Interviewer: The target is a bacterial DNA-binding protein, possibly a single domain of it. Its site spans helices and neighbouring loops, and the binder is a nanobody, numbered sequentially along its chain.

The target sequence is: MYRYQLPDRAPLPEILPTDEAAAAINRKPQTLRKWACLENGPIRPVRINGRLAWRVADLMALLRGEVA

The starting nanobody is: EVQLVESGGGVVQPGGSLRLSCAASGFTVSSNILYWYRQAAGIERELIASISPAGGTLYVKSVKGRFTISRDNSENTMYLQMNSLRAEDTGLYYCAKPKAPPYDYYYGNKEDWAYWGQGTLVTVSS

Predicted complex (target, then binder):
Amino acid sequence: MYRYQLPDRAPLPEILPTDEAAAAINRKPQTLRKWACLENGPIRPVRINGRLAWRVADLMALLRGEVA
Amino acid sequence: EVQLVESGGGVVQPGGSLRLSCAASGFTVSSNILYWYRQAAGIERELIASISPAGGTLYVKSVKGRFTISRDNSENTMYLQMNSLRAEDTGLYYCAKPKAPPYDYYYGNKEDWAYWGQGTLVTVSS
């Protein structure tokens, strides 16, 4: 299970692109893009090859009401 | 009145399959984010799968690839297809509907945050 920033050559955590992440939590992709830009949303994305990605563990925690 | 009724639980051998149903009333299944939770003995309920109105799904790692959440709008029912069952999948399975969108509250999601069914028992034993 990998939910943290990875050491070299470790498998990446399970992630989704912005459009799929937004659909999973019943939000518009623009909402997630604003969270990424303003850095004040309930979860933070990571960048994979310059593209935004959202950890499934963070999306699940958001649905549980557990993000801070 | 919102109600959720789970069914389809039972005793199954490892490697077996079950399909759980969550019959809903008082709201439309396709217009709500809905959850499956499970609870093993001595453990808190844990979210295992979700489905959103847009059809987006999430699964915890331990069930991904084995379980599939779905819904049937004509029957106003959500389903959980469980394949390749393991002993650790044993527990009481609940469907849940949040009372408010969980990501819209800033910290108001307390102990009474959802409607729950009574649960349906799944036992995986050899």

How do they meet?

Designer: All structures and binding outcomes here are computed, not measured. The binder's Ile33, Tyr35 and Pro102 gather around target Leu63, while its Leu47 and Leu58 cover target Met60. Binder Tyr103 hydrogen-bonds to the backbone of target Ile25 and Asn26. Salt bridges join binder Asp104 to target Arg27, and binder Lys64 to target Glu14.

Interviewer: Each step changes the best binder so far, the incumbent, and is compared with it. What does Pro102Tyr/Lys110Tyr in CDR3 do?

Designer: Predicted binding is much weaker. In the incumbent, Pro102 rests on target Leu63 and Lys110 has no lasting contact. The variant cannot be placed reliably on the target, and this step cannot separate the two changes.

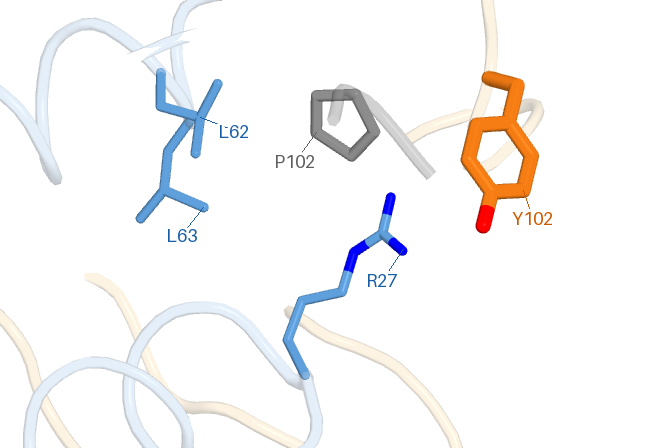
Pro102Tyr overlaid on the earlier pose, with the old side chain gray, the new one orange, and target Arg27, Leu62 and Leu63 blue. In every panel, a dashed line is a polar contact in that particular model; a bond that most other predictions lack is treated as absent in the text.

Interviewer: And Pro102Tyr alone?

Designer: It is predicted to diminish binding greatly, again leaving no dependable pose. Proline both touches target Leu63 and restricts the loop's backbone, so tyrosine may loosen or crowd the loop in these surroundings.

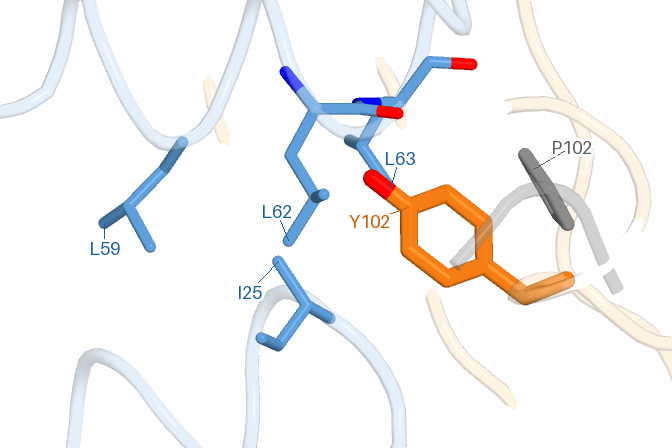
Pro102Tyr overlaid on the earlier pose, beside target Ile25, Leu59, Leu62 and Leu63.

Interviewer: What about Asp104Leu, also in CDR3?

Designer: Predicted binding is far weaker. Leucine cannot replace aspartate's salt bridge to target Arg27, which may be why the binder's placement becomes uncertain.

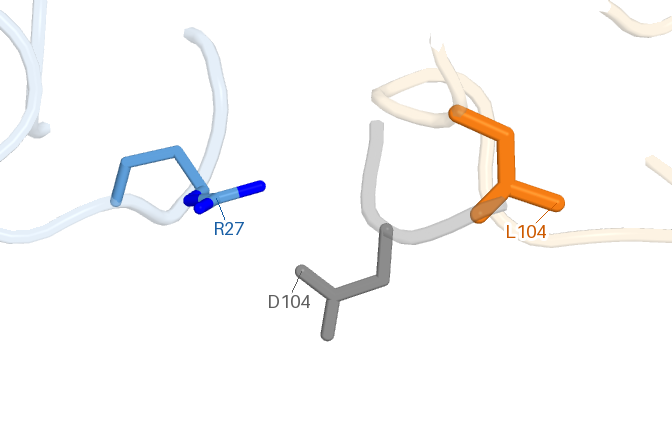
Asp104Leu with target Arg27.

Interviewer: How does the neighbouring change Tyr103Arg fare?

Designer: It is predicted to diminish binding sharply. Besides its hydrogen bonds, the tyrosine lies against target Ile25, Arg27 and Leu62. Arginine yields no trustworthy pose, plausibly because it removes the ring and brings positive charge near target Arg27.

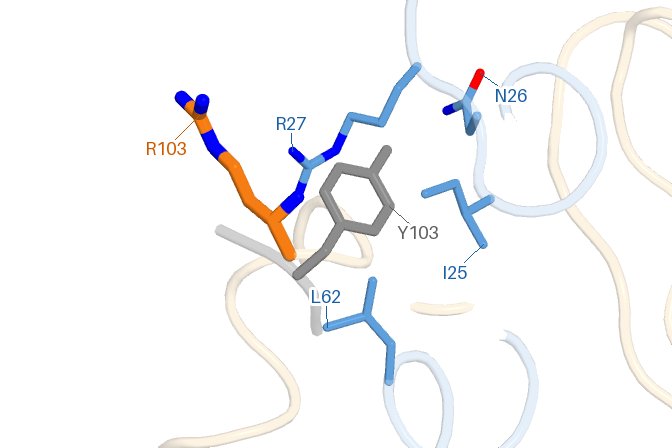
Tyr103Arg with target Ile25, Asn26, Arg27 and Leu62.

Interviewer: What happens with Pro53Leu in CDR2?

Designer: Predicted binding is much weaker, with no clear docking arrangement. Pro53 sits against target Asn26, and leucine may be too bulky there or fail to hold the turn.

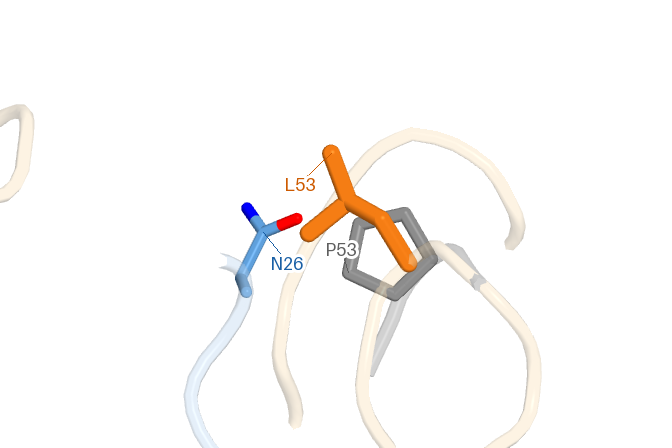
Pro53Leu overlaid on the earlier pose, beside target Asn26.

Interviewer: And Tyr103Ser?

Designer: This too is predicted to diminish binding greatly. The new contacts are unresolved, but serine is probably too short to reach across target Ile25, Arg27 and Leu62 as tyrosine does.

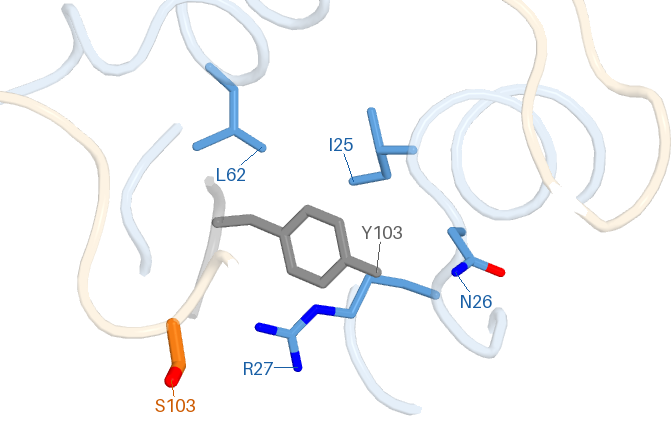
Tyr103Ser overlaid on the earlier pose, beside target Ile25, Asn26, Arg27 and Leu62.

Interviewer: What does Tyr59Ile in CDR2 do?

Designer: Predicted binding is far weaker, and the pose becomes unreliable. Tyr59 only grazes target Val56 and Met60, so its contacts don't explain so large a loss. Its ring may support the nanobody's own structure.

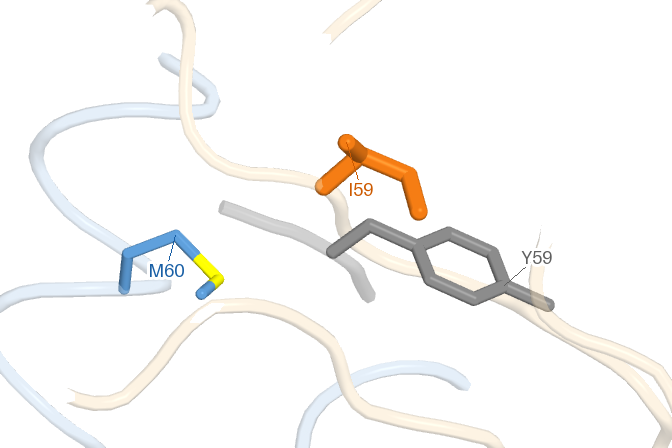
Tyr59Ile with target Met60.

Interviewer: How about Asp104Trp?

Designer: It is predicted to diminish binding severely, leaving no settled placement. Like leucine, tryptophan has no negative charge to offer target Arg27, and extra surface apparently cannot replace the salt bridge.

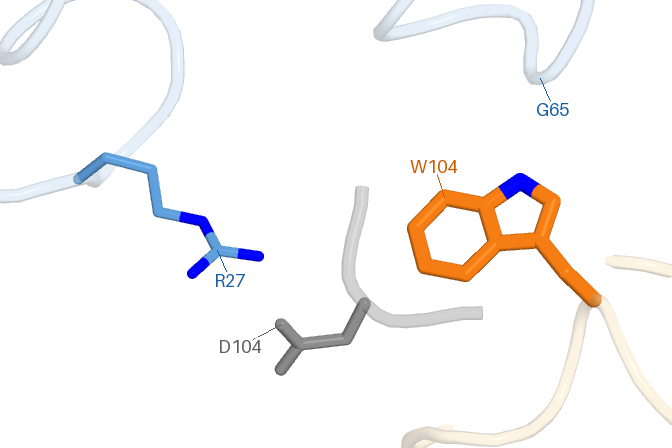
Asp104Trp overlaid on the earlier pose, beside target Arg27 and Gly65.

Interviewer: And Pro53Phe/Asp104Val together?

Designer: Predicted binding is much weaker, with no credible pose. The pair removes both the proline against target Asn26 and the charge facing target Arg27. Either or both could be responsible.

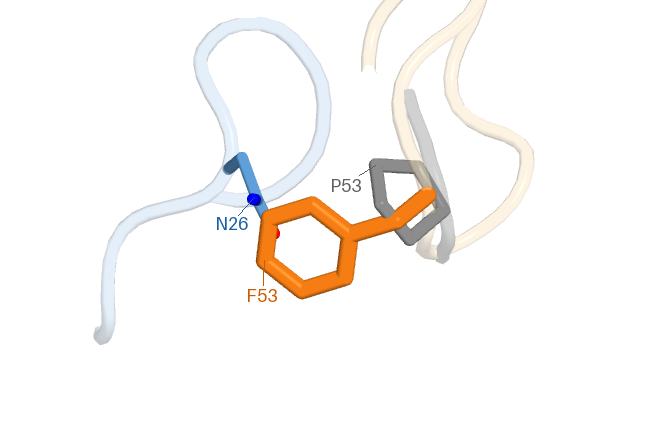
Pro53Phe overlaid on the earlier pose, beside target Asn26.

Interviewer: What comes of Ser50Trp in CDR2?

Designer: It is predicted to diminish binding greatly, so the starting design remains the incumbent. Ser50 just brushes target Leu63. The variant has no reliable placement, suggesting there is too little room for tryptophan.

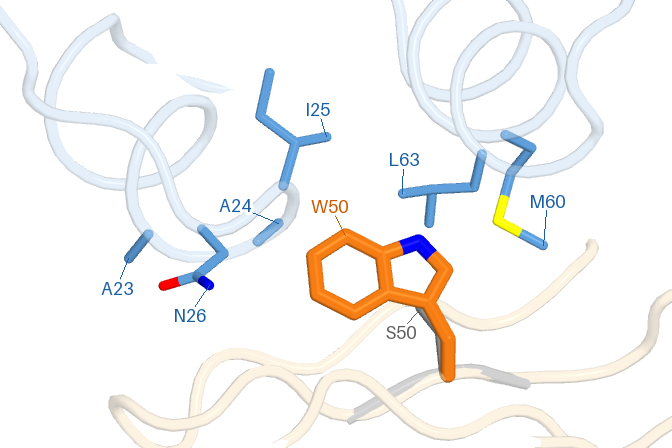
Ser50Trp overlaid on the earlier pose, beside target Ala23 through Asn26, Met60 and Leu63.

Interviewer: What about Ile33Leu in CDR1?

Designer: Predicted binding is stronger, and this becomes the incumbent. Isoleucine presses against target Leu63, whereas leucine lightly touches target Ala24, Ile25 and Leu63. Moving the side chain's branch point may ease the fit, though these contacts alone don't explain the gain.

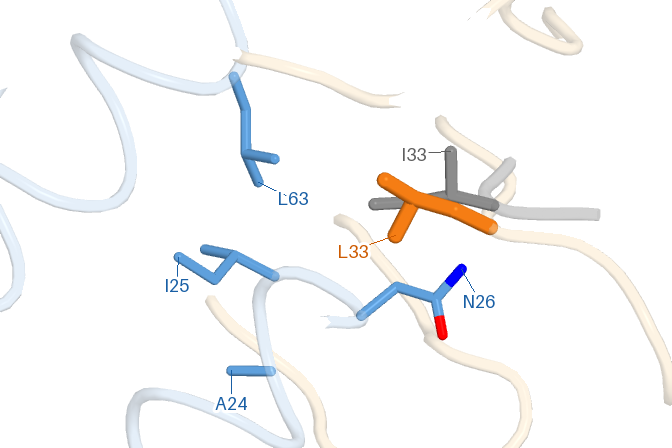
Ile33Leu with target Ala24, Ile25, Asn26 and Leu63.

Interviewer: With binder Leu33 in place, how does Pro102Tyr fare?

Designer: Once more, predicted binding is far weaker. Replacing the proline against target Leu63 leaves the pose undetermined, so Leu33 is apparently not enough to accommodate this tyrosine.

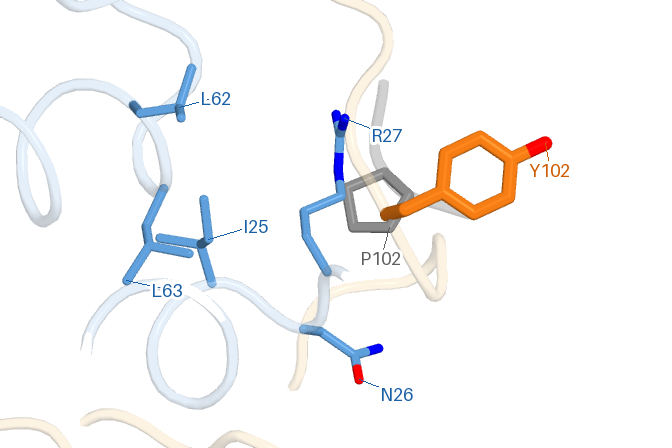
Pro102Tyr with target Ile25, Asn26, Arg27, Leu62 and Leu63.

Interviewer: And Trp113Phe in CDR3?

Designer: It is predicted to boost binding and joins Leu33 in the incumbent. Neither ring makes a persistent target contact, so any effect is presumably indirect, perhaps through how CDR3 sits.

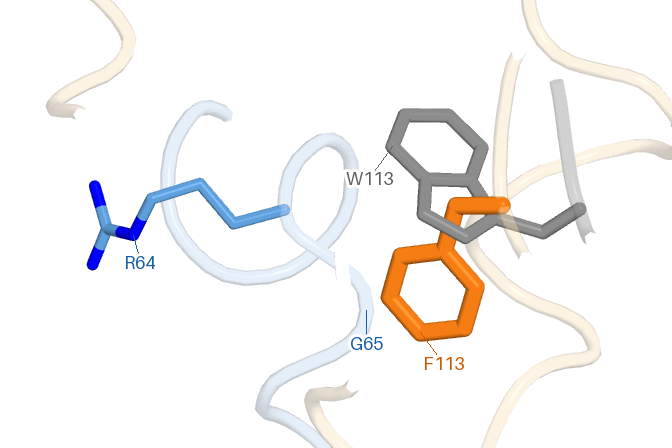
Trp113Phe with target Arg64 and Gly65.

Interviewer: What does the reversal Leu33Ile do?

Designer: Predicted binding is weaker, so Leu33 stays. In this background both side chains lie against target Leu63. The preference matches the earlier step and probably reflects shape, since their size and chemistry are so similar.

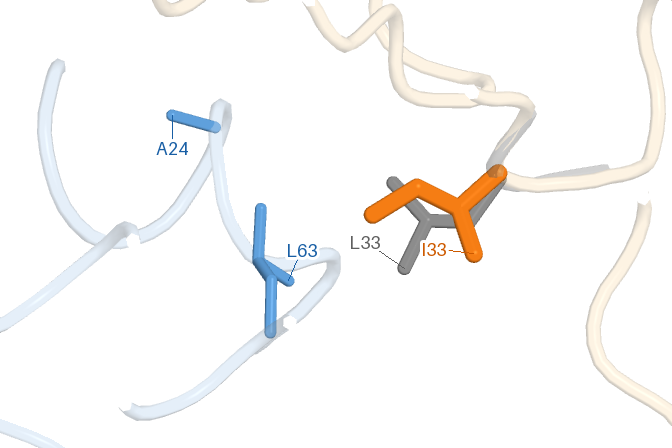
Leu33Ile with target Ala24 and Leu63.

Interviewer: How about Leu33Ile/Tyr106Pro?

Designer: The pair is predicted to diminish binding. Ile33 now meets target Ile25 as well as Leu63, but CDR3 position 106 loses its light touch on target Gly65, and binder Lys64 stops packing against target Glu14. The reversal is unfavorable by itself, so proline's share is unclear.

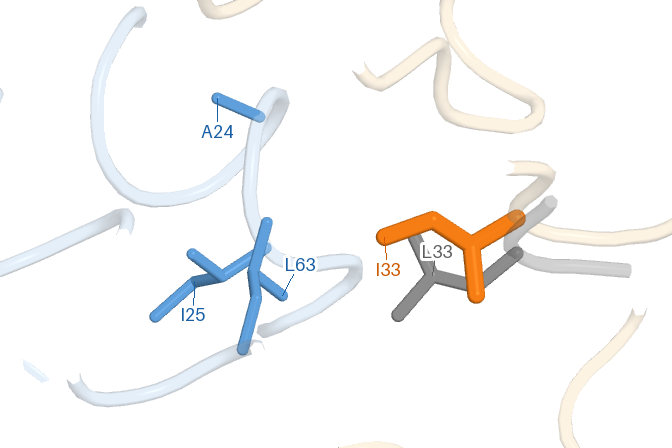
Leu33Ile with target Ala24, Ile25 and Leu63.

Interviewer: What happens with Tyr35Trp in CDR1?

Designer: Predicted binding is much weaker. Tyr35 leans on target Leu63 and hydrogen-bonds to its backbone. Tryptophan is larger and lacks the hydroxyl, which may explain why no convincing pose emerges.

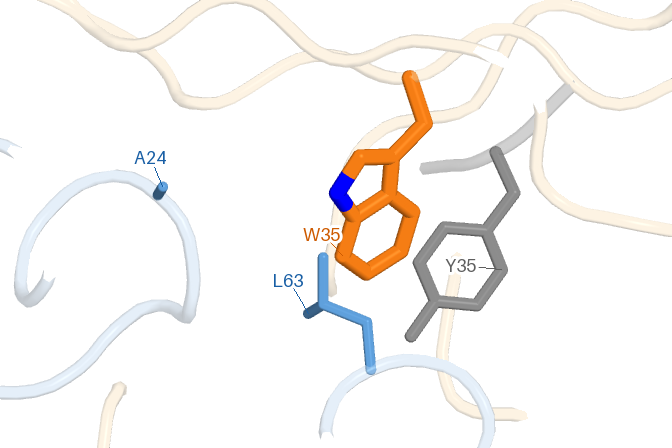
Tyr35Trp with target Ala24 and Leu63.

Interviewer: And Pro53His?

Designer: It is predicted to diminish binding greatly. Packing against target Asn26 gives way to a hydrogen bond from the histidine's backbone, and binder Leu47 gains contact with target Leu63. Those contacts don't explain the drop, but this and Pro53Leu both suggest that proline's compact, rigid ring matters.

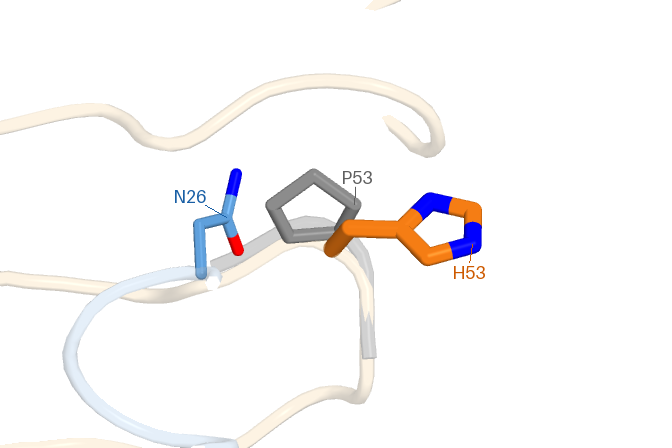
Pro53His with target Asn26.

Interviewer: What does Pro102Tyr/Tyr103Glu do?

Designer: Predicted binding is stronger, and both changes enter the incumbent. Tyr102 keeps proline's contact with target Leu63, adds target Ile25 and Leu62, and hydrogen-bonds to the Ile25 backbone. Just before this step, Tyr103 hydrogen-bonds to target Arg27 and lies against it and Leu62; Glu103 instead forms a salt bridge with that arginine. Elsewhere, binder Tyr105 settles against target Gly65, while binder Lys64 loses its packing against target Glu14.

Since Pro102Tyr fares poorly whenever Tyr103 remains, the two rings may compete for the same patch. Glutamate could vacate it while supplying a suitable charge. That is an inference, because no variant isolates Tyr103Glu and the background now also includes Phe113.

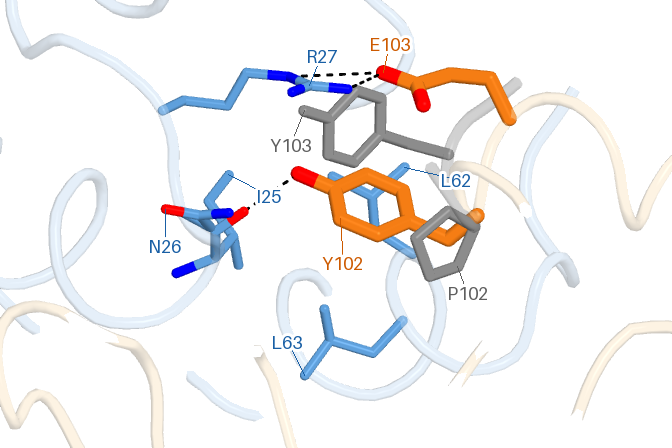
Pro102Tyr/Tyr103Glu with target Ile25, Asn26, Arg27, Leu62 and Leu63.

Interviewer: How does Gly56His in CDR2 fare?

Designer: Predicted binding is far weaker, and the incumbent stands. Glycine skims target Ala23 and Ala24. Histidine presses on both and on target Glu20, but binder Leu58 loses contact with target Leu59. The added bulk may lever CDR2 off the hydrophobic surface.

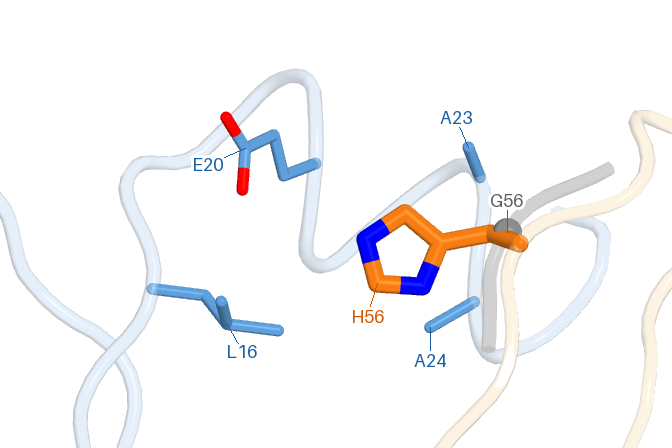
Gly56His with target Leu16, Glu20, Ala23 and Ala24.

Interviewer: Which design is best overall?

Designer: The one carrying Ile33Leu/Pro102Tyr/Tyr103Glu/Trp113Phe. Its predicted binding is much stronger than the starting design's, and its interface is modelled with confidence.

Its sequence is: EVQLVESGGGVVQPGGSLRLSCAASGFTVSSNLLYWYRQAAGIERELIASISPAGGTLYVKSVKGRFTISRDNSENTMYLQMNSLRAEDTGLYYCAKPKAPYEDYYYGNKEDFAYWGQGTLVTVSS

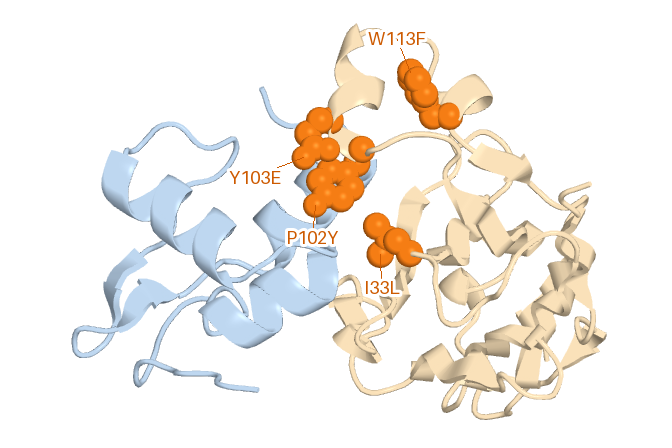
The final complex, with the target pale blue, the binder pale orange and the side chains of Ile33Leu/Pro102Tyr/Tyr103Glu/Trp113Phe as orange spheres.

Interviewer: So what does this target want from a binder?

Designer: The predictions favor a closely fitted hydrophobic core. Binder Leu33, Tyr35 and Tyr102 surround target Leu63, with Tyr102 also reaching target Ile25 and Leu62, while binder Leu47, Leu58 and Val60 cover target Met60.

Around that core they favor complementary charges: binder Glu103 facing target Arg27, and binder Lys64 and Lys110 facing target Glu14 and Glu66, respectively. Near target Ala23 through Asn26, they favor a compact CDR2, with Ser52 hydrogen-bonding to the target backbone and Pro53 and Gly56 retained. Away from direct contact, they prefer binder Phe113 to tryptophan, and Tyr59 to isoleucine despite its light touch.

They argue against extra bulk at binder positions 35, 50, 53 and 56, arginine or serine at 103, and hydrophobic replacements for Asp104. Tyrosine at 102 is favored only in the company of Glu103, so those neighbours are best designed together.